Mutating a minibinder against an AraC family regulator

The target is an AraC family transcriptional regulator from Gracilibacillus, possibly a single domain of it. Its site combines two helices, neighbouring strands and loops, with aromatic and aliphatic side chains bordered by charged ones. The binder has 88 residues and three helices. Every structure and binding outcome here is a computational prediction, not a measurement.

Target sequence: MKINLLTSIRTNNFNDDQMMEKIQSMWKEAYQSLEGKSDTVYGVYFDYASDFKGDYSIGVGIEDAEYGRIVIPDQSNYKVFKVASLEEEGILKTWQKIWRLEESGELERGYTVDFEKYLPSGEIEIHIALK

Starting binder: ESLLDRMFDALGRLLASSGGSARPPGPAPGSERALQRLLRELDEVAGDSEDAREAVRMFKITLRFMARFLSAETLERIREAMERILAQ

Modelled complex:
Amino acid sequence: MKINLLTSIRTNNFNDDQMMEKIQSMWKEAYQSLEGKSDTVYGVYFDYASDFKGDYSIGVGIEDAEYGRIVIPDQSNYKVFKVASLEEEGILKTWQKIWRLEESGELERGYTVDFEKYLPSGEIEIHIALK
Amino acid sequence: ESLLDRMFDALGRLLASSGGSARPPGPAPGSERALQRLLRELDEVAGDSEDAREAVRMFKITLRFMARFLSAETLERIREAMERILAQ
């Protein structure tokens, strides 16, 4: 699978005071590019300098076999987390589960390309690259 | 200026005034509930209009993407701001 990024930013979870403003601006730009389209939308985490403590890039994109720059090989080793729409199983608790599994060693993250997949149906998946 | 532009701009102003945290501690207590309440309010405003539902879809994705970096207090402030915009 290849993803074409409509917009992207570079950030760090712990030392970028403008992180949230950058993310808001990134998504605003993306929605303007996608006006009127019902495509699956990808939030992509890529170009990790190290792990979640290091610098990394965030992008918003759509699948594009011809012009996509983010490559996710069909044989990729991923853990897929399906996000429930119910309060107790929402996206925040899904990320909390991912972080707890990583902290415990049960999830060995590769830090290649991770992504959130937002289907037109409203279904959401978080795909975490494994070592 | 579209409704979505006003919503995104209000979000940007609120995030600037809240002082973005460089060290997210993970979801705070009540954050999931605050997020789901906001998402439901957006769906209610969109109603049965397919155009309106599609228009708010990107804003809902944005909120879901950002929420793990936000406190429950900030999410509630966002909800209040959106409620005022949507009541117009």
């Amino acid at each position: 699978m290849k993803i074409n990024l409509l917009t992207s930013i570079r950030t760090n979870n712990f030392n970028d005071d403008q992180m949230m403003e950058k993310i808001q601006s990134m998504w605003k730009e993306a929605y303007q590019s996608l006006e009127g389209k019902s495509d699956t939308v990808y939030g992509v985490y890529f170009d990790y300098a190290s792990d979640f403590k290091g610098d990394y890039s965030i992008g918003v994109g759509i699948e594009d076999a011809e012009y996509g720059r983010i490559v996710i090989p069909d044989q990729s080793n991923y853990k897929v987390f399906k996000v429930a729409s119910l309060e107790e199983e929402g996206i925040l608790k899904t990320w909390q589960k991912i972080w707890r599994l990583e902290e415990s060693g049960e999830l060995e993250r590769g830090y290649t390309v991770d992504f959130e997949k937002y289907l037109p149906s409203g279904e959401i998946e978080i795909h975490i690259a494994l070592k | 200026e579209s409704l979505l532009d006003r919503m995104f701009d209000a979000l940007g102003r609120l995030l600037a005034s809240s002082g973005g945290s460089a060290r997210p501690p993970g979801p705070a207590p009540g954050s999931e509930r605050a997020l789901q309440r906001l998402l439901r309010e957006l769906d209610e405003v969109a109603g049965d209009s397919e155009d309106a539902r599609e228009a708010v879809r990107m804003f809902k994705i944005t909120l879901r993407f950002m929420a793990r970096f936000l406190s429950a207090e900030t999410l509630e402030r966002i909800r209040e701001a959106m409620e005022r915009i949507l009541a117009q």

At the start, binder helix 1 lies along target M20, Q24, K28 and Y31, helix 2 meets target E87 and L92, and helix 3 reaches target W27, Y45 and W95. Mutations are always in the binder, and each variant is made from and compared with the running best.

1. Problem: P27 packs against target L92, Q96 and W99, and I61 against target W27 and Y118. What does P27A+I61T do? Solution: The variant is predicted to bind more tightly and becomes the running best. A27 only grazes target Q96, while T61 keeps both aromatic neighbours. Threonine retains isoleucine's branching with less bulk, which may ease the fit, but the contacts do not clearly explain the gain.

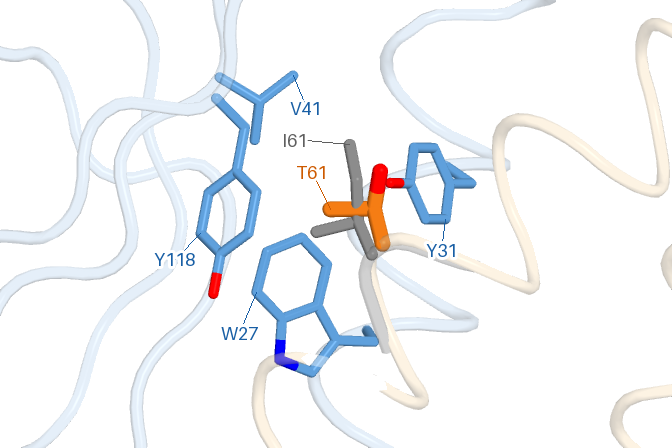
I61T beside target W27, Y31 and Y118, with the old side chain gray, the new one orange and target residues blue. These views use one predicted model apiece and draw its polar contacts as dashes; some don't hold up in repeat predictions, and the text doesn't count them.

2. Problem: R64 rests on target I91 and I124, and loop residue L70 on target M20. How does R64Q+L70V fare? Solution: Predicted binding is about the same, so the running best stays. Both new residues keep those partners, though binder R40 loses its salt bridge to target E87. Glutamine's methylenes and the smaller valine seem to supply enough nonpolar surface.

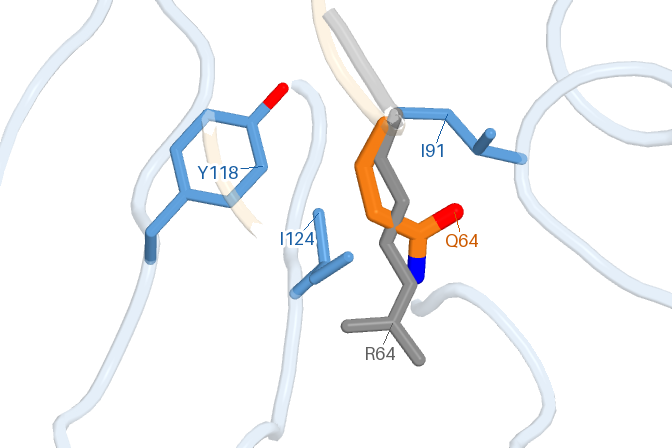
R64Q with target I91, Y118 and I124.

3. Problem: L15 touches target M20 and Q24, and F65 sits among target I23, W27, Y45, I58 and E116. What follows from L15F+F65Y? Solution: The variant is predicted to bind more weakly and is set aside. F15 keeps the same partners, and Y65 also reaches target M26 and Y118. Burying a hydroxyl may be costly, or F15 may be too bulky; extra contact need not mean a better fit.

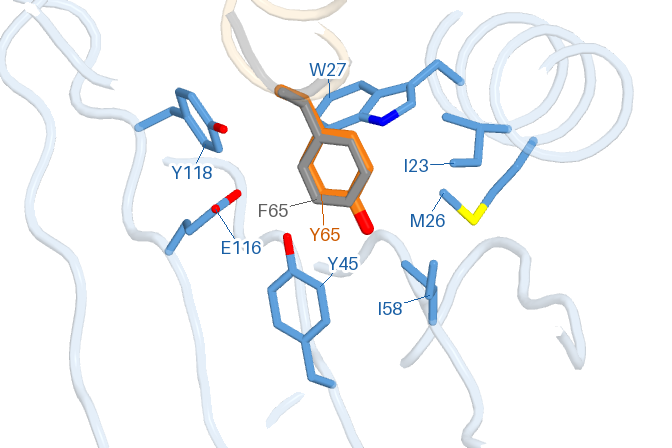
F65Y among target I23, M26, W27, Y45, I58, E116 and Y118.

4. Problem: In helix 2, G30 has no steady target contact and Q36 lies against target E87. What is the effect of G30E+Q36Y? Solution: Tighter binding is predicted, and both mutations are carried forward. E30 stays clear of the target. Y36 packs against target E88 and E89, and binder E32, L35 and L39 gain contacts with that loop. The ring may seat the helix better, while replacing glycine may steady it.

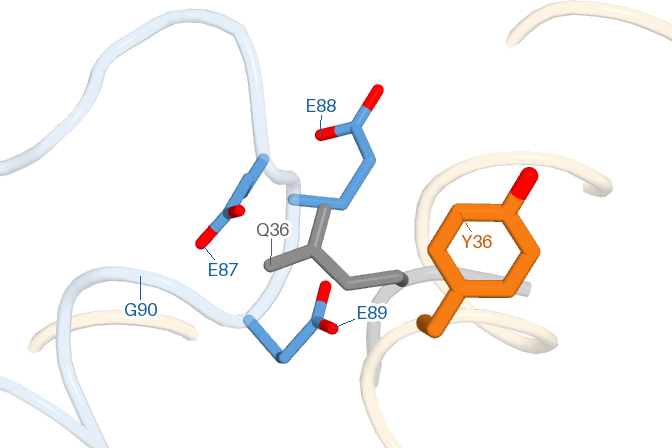
Q36Y beside target loop residues E87 to G90.

5. Problem: L39 contacts target E88, and F65 occupies the pocket lined by target I23, W27, G43, Y45 and I58. What happens with L39F+F65W? Solution: This variant is predicted to bind far more weakly and is dropped. No reliable pose emerges. Both side chains grow, so crowding is plausible, but it cannot be assigned to either.

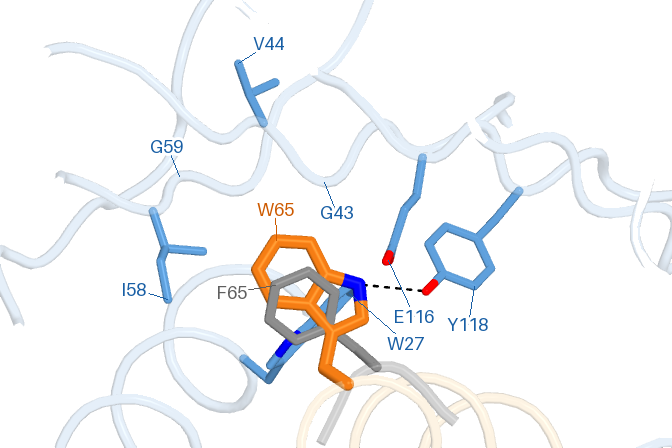
F65W with target W27, G43, I58, E116 and Y118.

6. Problem: F8 lies across target Q24, W27, K28 and Y31, while R64 touches target I91 and forms a salt bridge with E88. How does F8K+R64I compare? Solution: Predicted binding is much weaker, and the running best stands. The complex cannot be modelled with confidence. Lysine would replace aromatic packing with a positive charge near target K28, and isoleucine cannot form the salt bridge; either could contribute.

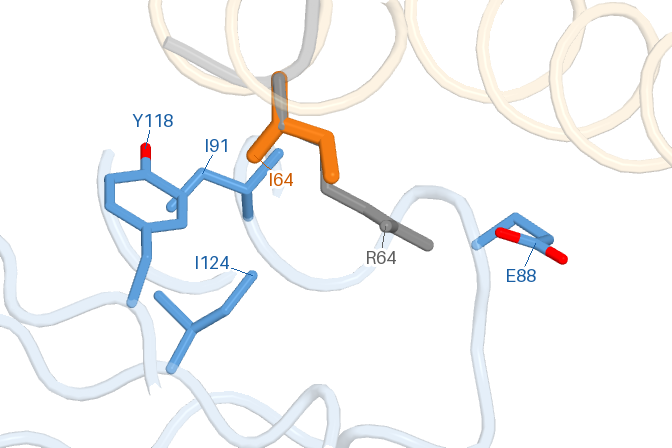
R64I, laid onto the earlier design's pose, near target E88, I91, Y118 and I124.

7. Problem: Y36 leans on target E88 and E89, and F65 fills the pocket beside target W27 and Y45. What does Y36Q+F65H change? Solution: Predicted binding hardly moves, and neither mutation is kept. Q36 retains target E89. H65 has fewer packing partners but hydrogen-bonds to target W27 and Y45, which may compensate. A compact polar ring thus seems acceptable when it finds partners.

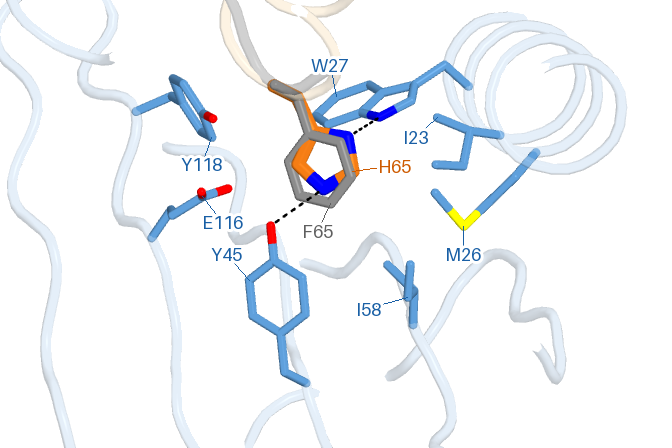
F65H with target I23, W27, Y45, I58 and E116.

8. Problem: P24 touches target F14. R68 packs against target W95 and W99, hydrogen-bonds to Y45 and forms a salt bridge with E116. What comes of P24Y+R68F? Solution: The variant is predicted to bind far more weakly and is discarded. Y24 finds no steady partner, and F68 merely packs against target L92 and W95. Phenylalanine cannot reproduce arginine's polar bonds, a likely cost, though losing proline may also loosen the loop.

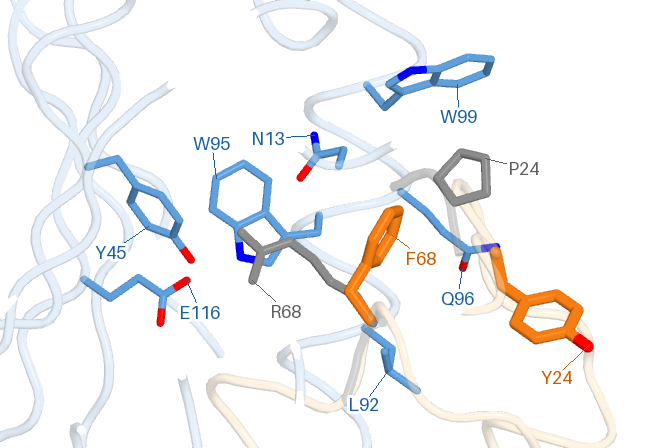
R68F and P24Y with target N13, Y45, L92, W95, W99 and E116.

9. Problem: D9 forms a salt bridge with target K28, and L70 touches target M20. Where does D9L+L70F lead? Solution: It leads to weaker predicted binding, leaving the running best in place. L9 has no lasting target contact, whereas F70 still meets M20. The lost charge pair is a plausible cause, although the larger ring may share responsibility.

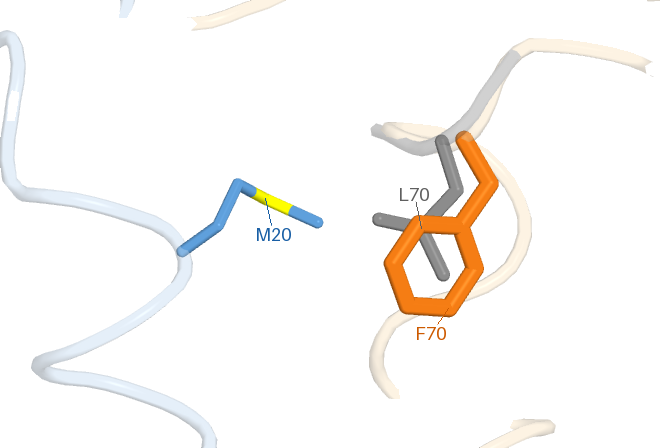
L70F beside target M20.

10. Problem: Loop residue A22 contacts target M19, and E32 lies against target E89, L92 and K93. What is expected of A22L+E32D? Solution: Predicted binding falls sharply, so the pair is not kept. L22 spreads onto target N13 and M20. D32 gains a hydrogen bond to target Q96 but leaves L92 and K93. Aspartate may be too short for that packing, or leucine may strain the loop.

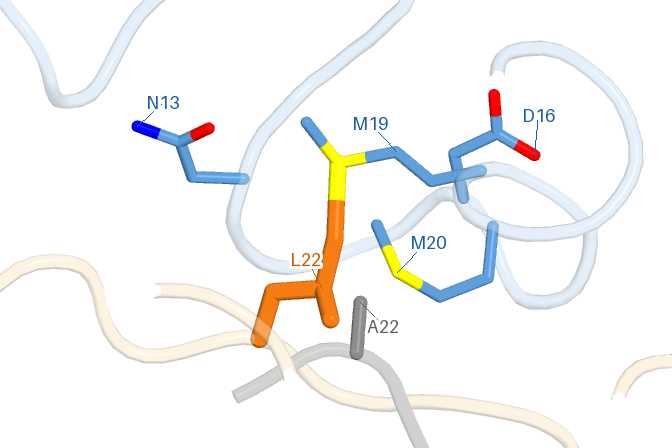
A22L with target N13, D16, M19 and M20.

11. Problem: G12 just brushes target Q24, and L39 rests on target E88. How does G12L+L39A perform? Solution: The variant is predicted to bind much more weakly and is left behind. Its placement is uncertain. Leucine may not fit where glycine lets the helices approach closely, while alanine may remove support for helix 2.

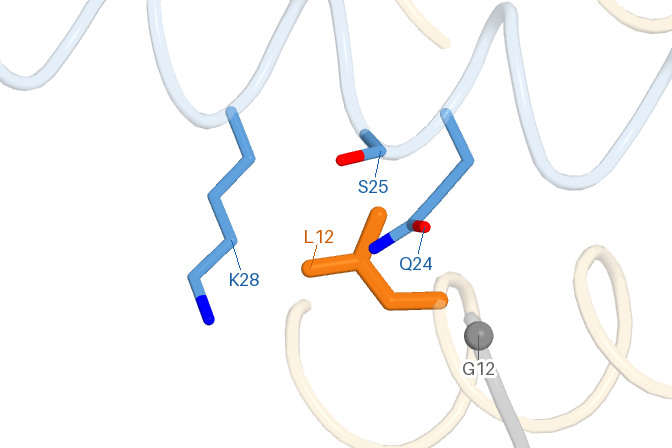
G12L, laid onto the earlier design's pose, near target Q24, S25 and K28.

12. Problem: Loop residue G26 grazes target W99, and M58 packs against target Y31. What results from G26N+M58K? Solution: This variant is predicted to bind more tightly and takes over as the running best. N26 lightly touches target L92 and W99, and K58 keeps Y31. Lysine can lay its methylenes on a ring while leaving its charge in water, but these similar contacts leave the gain unexplained.

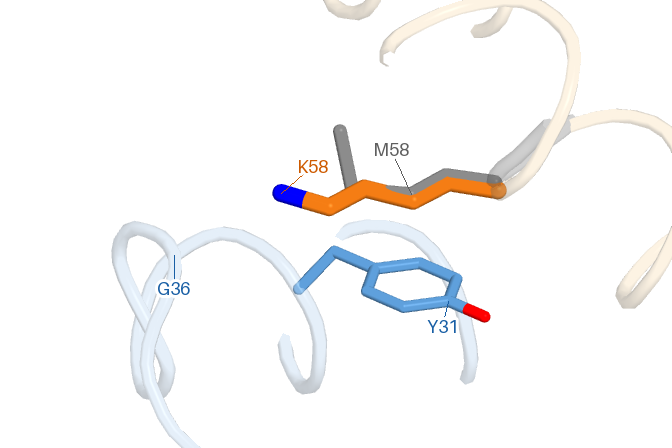
M58K with target Y31 and G36.

13. Problem: S21 skims target D16 and M20, while F65 is enclosed by target residues including I23, W27, Y45 and I58. What does S21Y+F65N do? Solution: Far weaker binding is predicted, and the running best is retained. There is no dependable pose. Asparagine, lacking the ring of phenylalanine or histidine, may underfill the pocket; tyrosine could also disturb the loop.

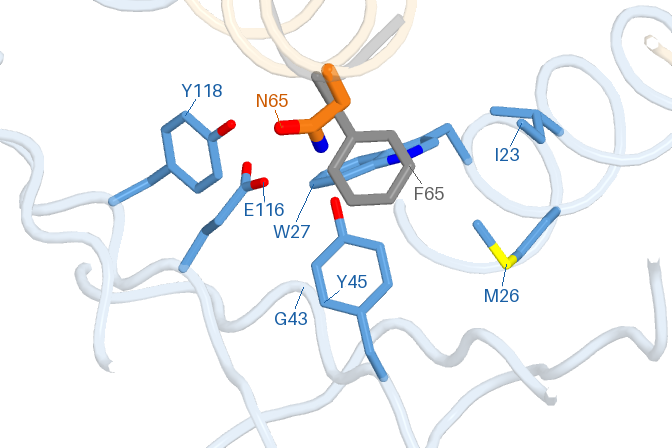
F65N, laid onto the earlier design's pose, among target I23, W27, Y45, E116 and Y118.

14. Problem: R68 engages target Y45, W95, W99 and E116, and L70 meets target M20. How does R68L+L70F turn out? Solution: The variant is predicted to bind far more weakly and is not adopted. No convincing complex is modelled. L70F accompanied a smaller loss in variant 9, which casts suspicion on removing arginine's polar bonds, although the backgrounds differ.

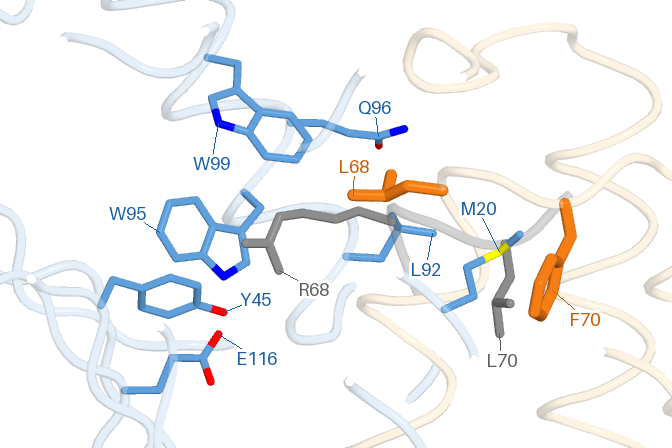
R68L and L70F with target M20, Y45, W95, W99 and E116.

15. Problem: R23 makes glancing contact with target N13, and L70 packs against target M20. What follows from R23W+L70E? Solution: Predicted binding weakens greatly, and the running best holds. The binder shifts, neither new residue has a steady target contact, and binder P24 leaves target F14. Glutamate probably suits the nonpolar methionine poorly, though tryptophan may also drive the shift.

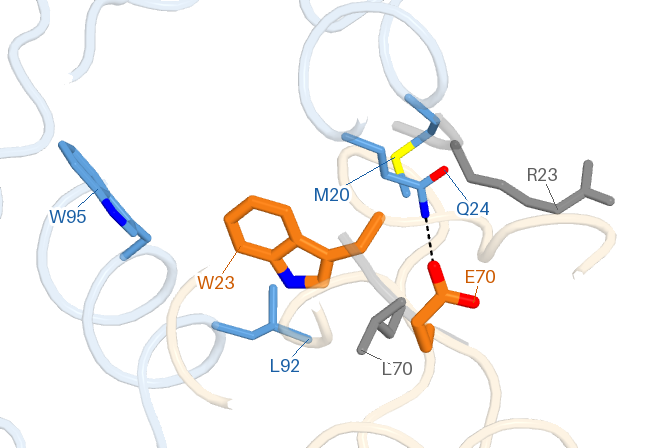
R23W and L70E, with the old binder laid onto the new pose, near target M20, Q24, L92 and W95.

16. Problem: A22 grazes target N13. R64 touches target I91 and holds E88 through a salt bridge and a hydrogen bond to its backbone. What about A22I+R64Y? Solution: The pair is predicted to bind much more weakly and is dropped. I22 makes only light contacts. Y64 packs against target I91, Y118 and I124 but releases E88. Since glutamine was tolerated earlier, lost charge alone may not explain this; the rigid ring or a bulkier residue 22 could matter.

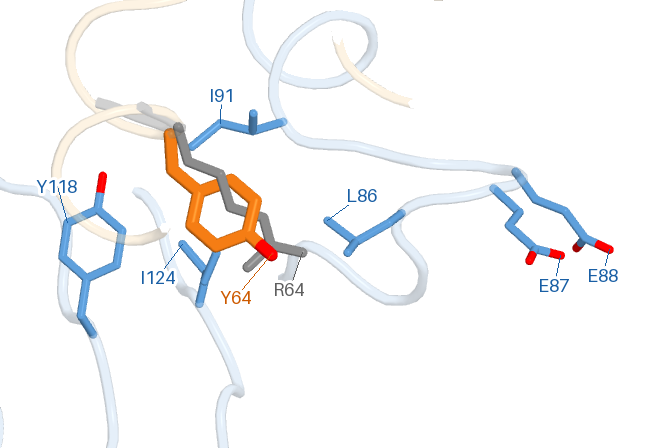
R64Y with target E88, I91, Y118 and I124.

17. Problem: S31 lightly touches target L92, and R68 lies against target W95 and W99 while bonding to Y45 and E116. How does S31F+R68Y fare? Solution: A large loss of binding is predicted, so nothing is carried forward. The pose is unresolved. Tyrosine offers a hydroxyl but no positive charge for E116, consistent with the other replacements of R68, though F31 could also crowd the interface.

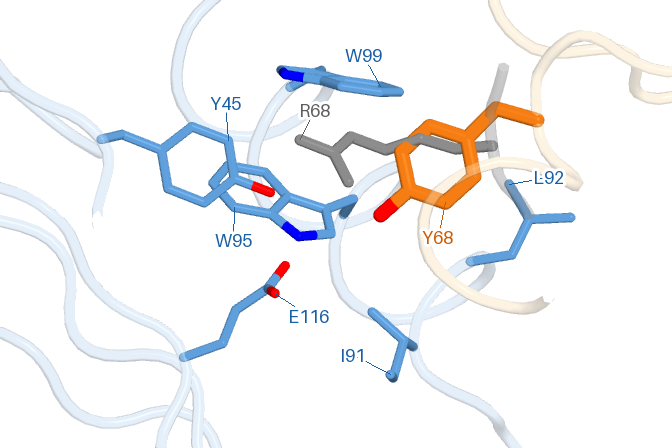
R68Y with target Y45, L92, W95, W99 and E116.

18. Problem: A16 brushes target E21, and Y36 packs against target E88 and E89. What does A16S+Y36D bring? Solution: Predicted binding is essentially unchanged, and the running best remains. S16 hydrogen-bonds to target E21, while D36 puts a negative charge near target E89. These effects may cancel, or both positions may matter little.

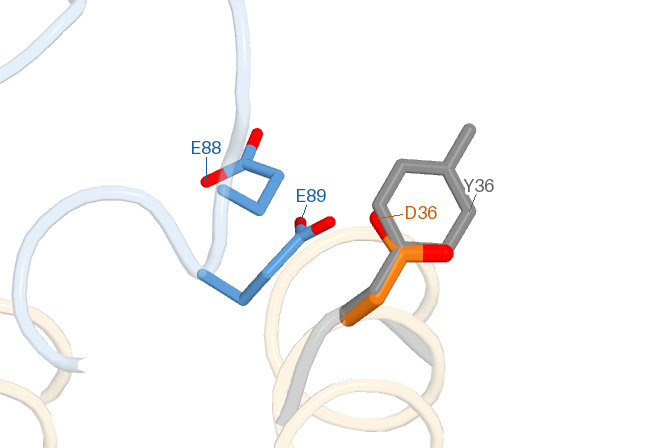
Y36D beside target E88 and E89.

The overall best is variant 12, which carries G26N+P27A+G30E+Q36Y+M58K+I61T. It has a confidently modelled interface and is predicted to bind far more tightly than the starting design.

Final binder: ESLLDRMFDALGRLLASSGGSARPPNAAPESERALYRLLRELDEVAGDSEDAREAVRKFKTTLRFMARFLSAETLERIREAMERILAQ

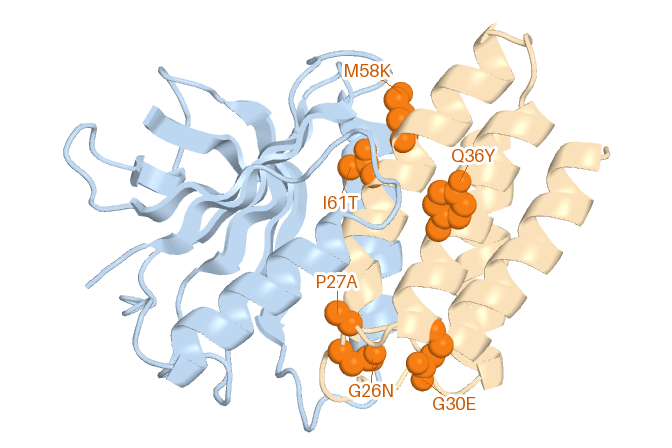
The final complex, with the target pale blue, the binder pale orange and side chains that differ from the start as orange spheres.

Because mutations came in pairs, preferences at single positions are inferences. The predictions favor an interface centred on binder helix 3. Position 65 suits a compact ring, phenylalanine or possibly histidine, in the pocket by target I23, W27 and Y45. Position 68 suits arginine, which meets target W95, W99, Y45 and E116 at once. Threonine at 61 and lysine at 58 sit well against the target's aromatics, and position 64 accepts a flexible polar side chain beside target I91.

Around this core, the predictions favor keeping binder F8 against target W27 and Y31, D9 paired with target K28, a tiny residue at 12, and an aliphatic residue at 70 on target M20. Binder E32 and L39 pack along the target stretch from E88 to K93, while position 36 tolerates variety. They argue against replacing R68, enlarging or greatly shrinking F65, making position 70 acidic, and putting bulky side chains in the binder loop at 21 to 24.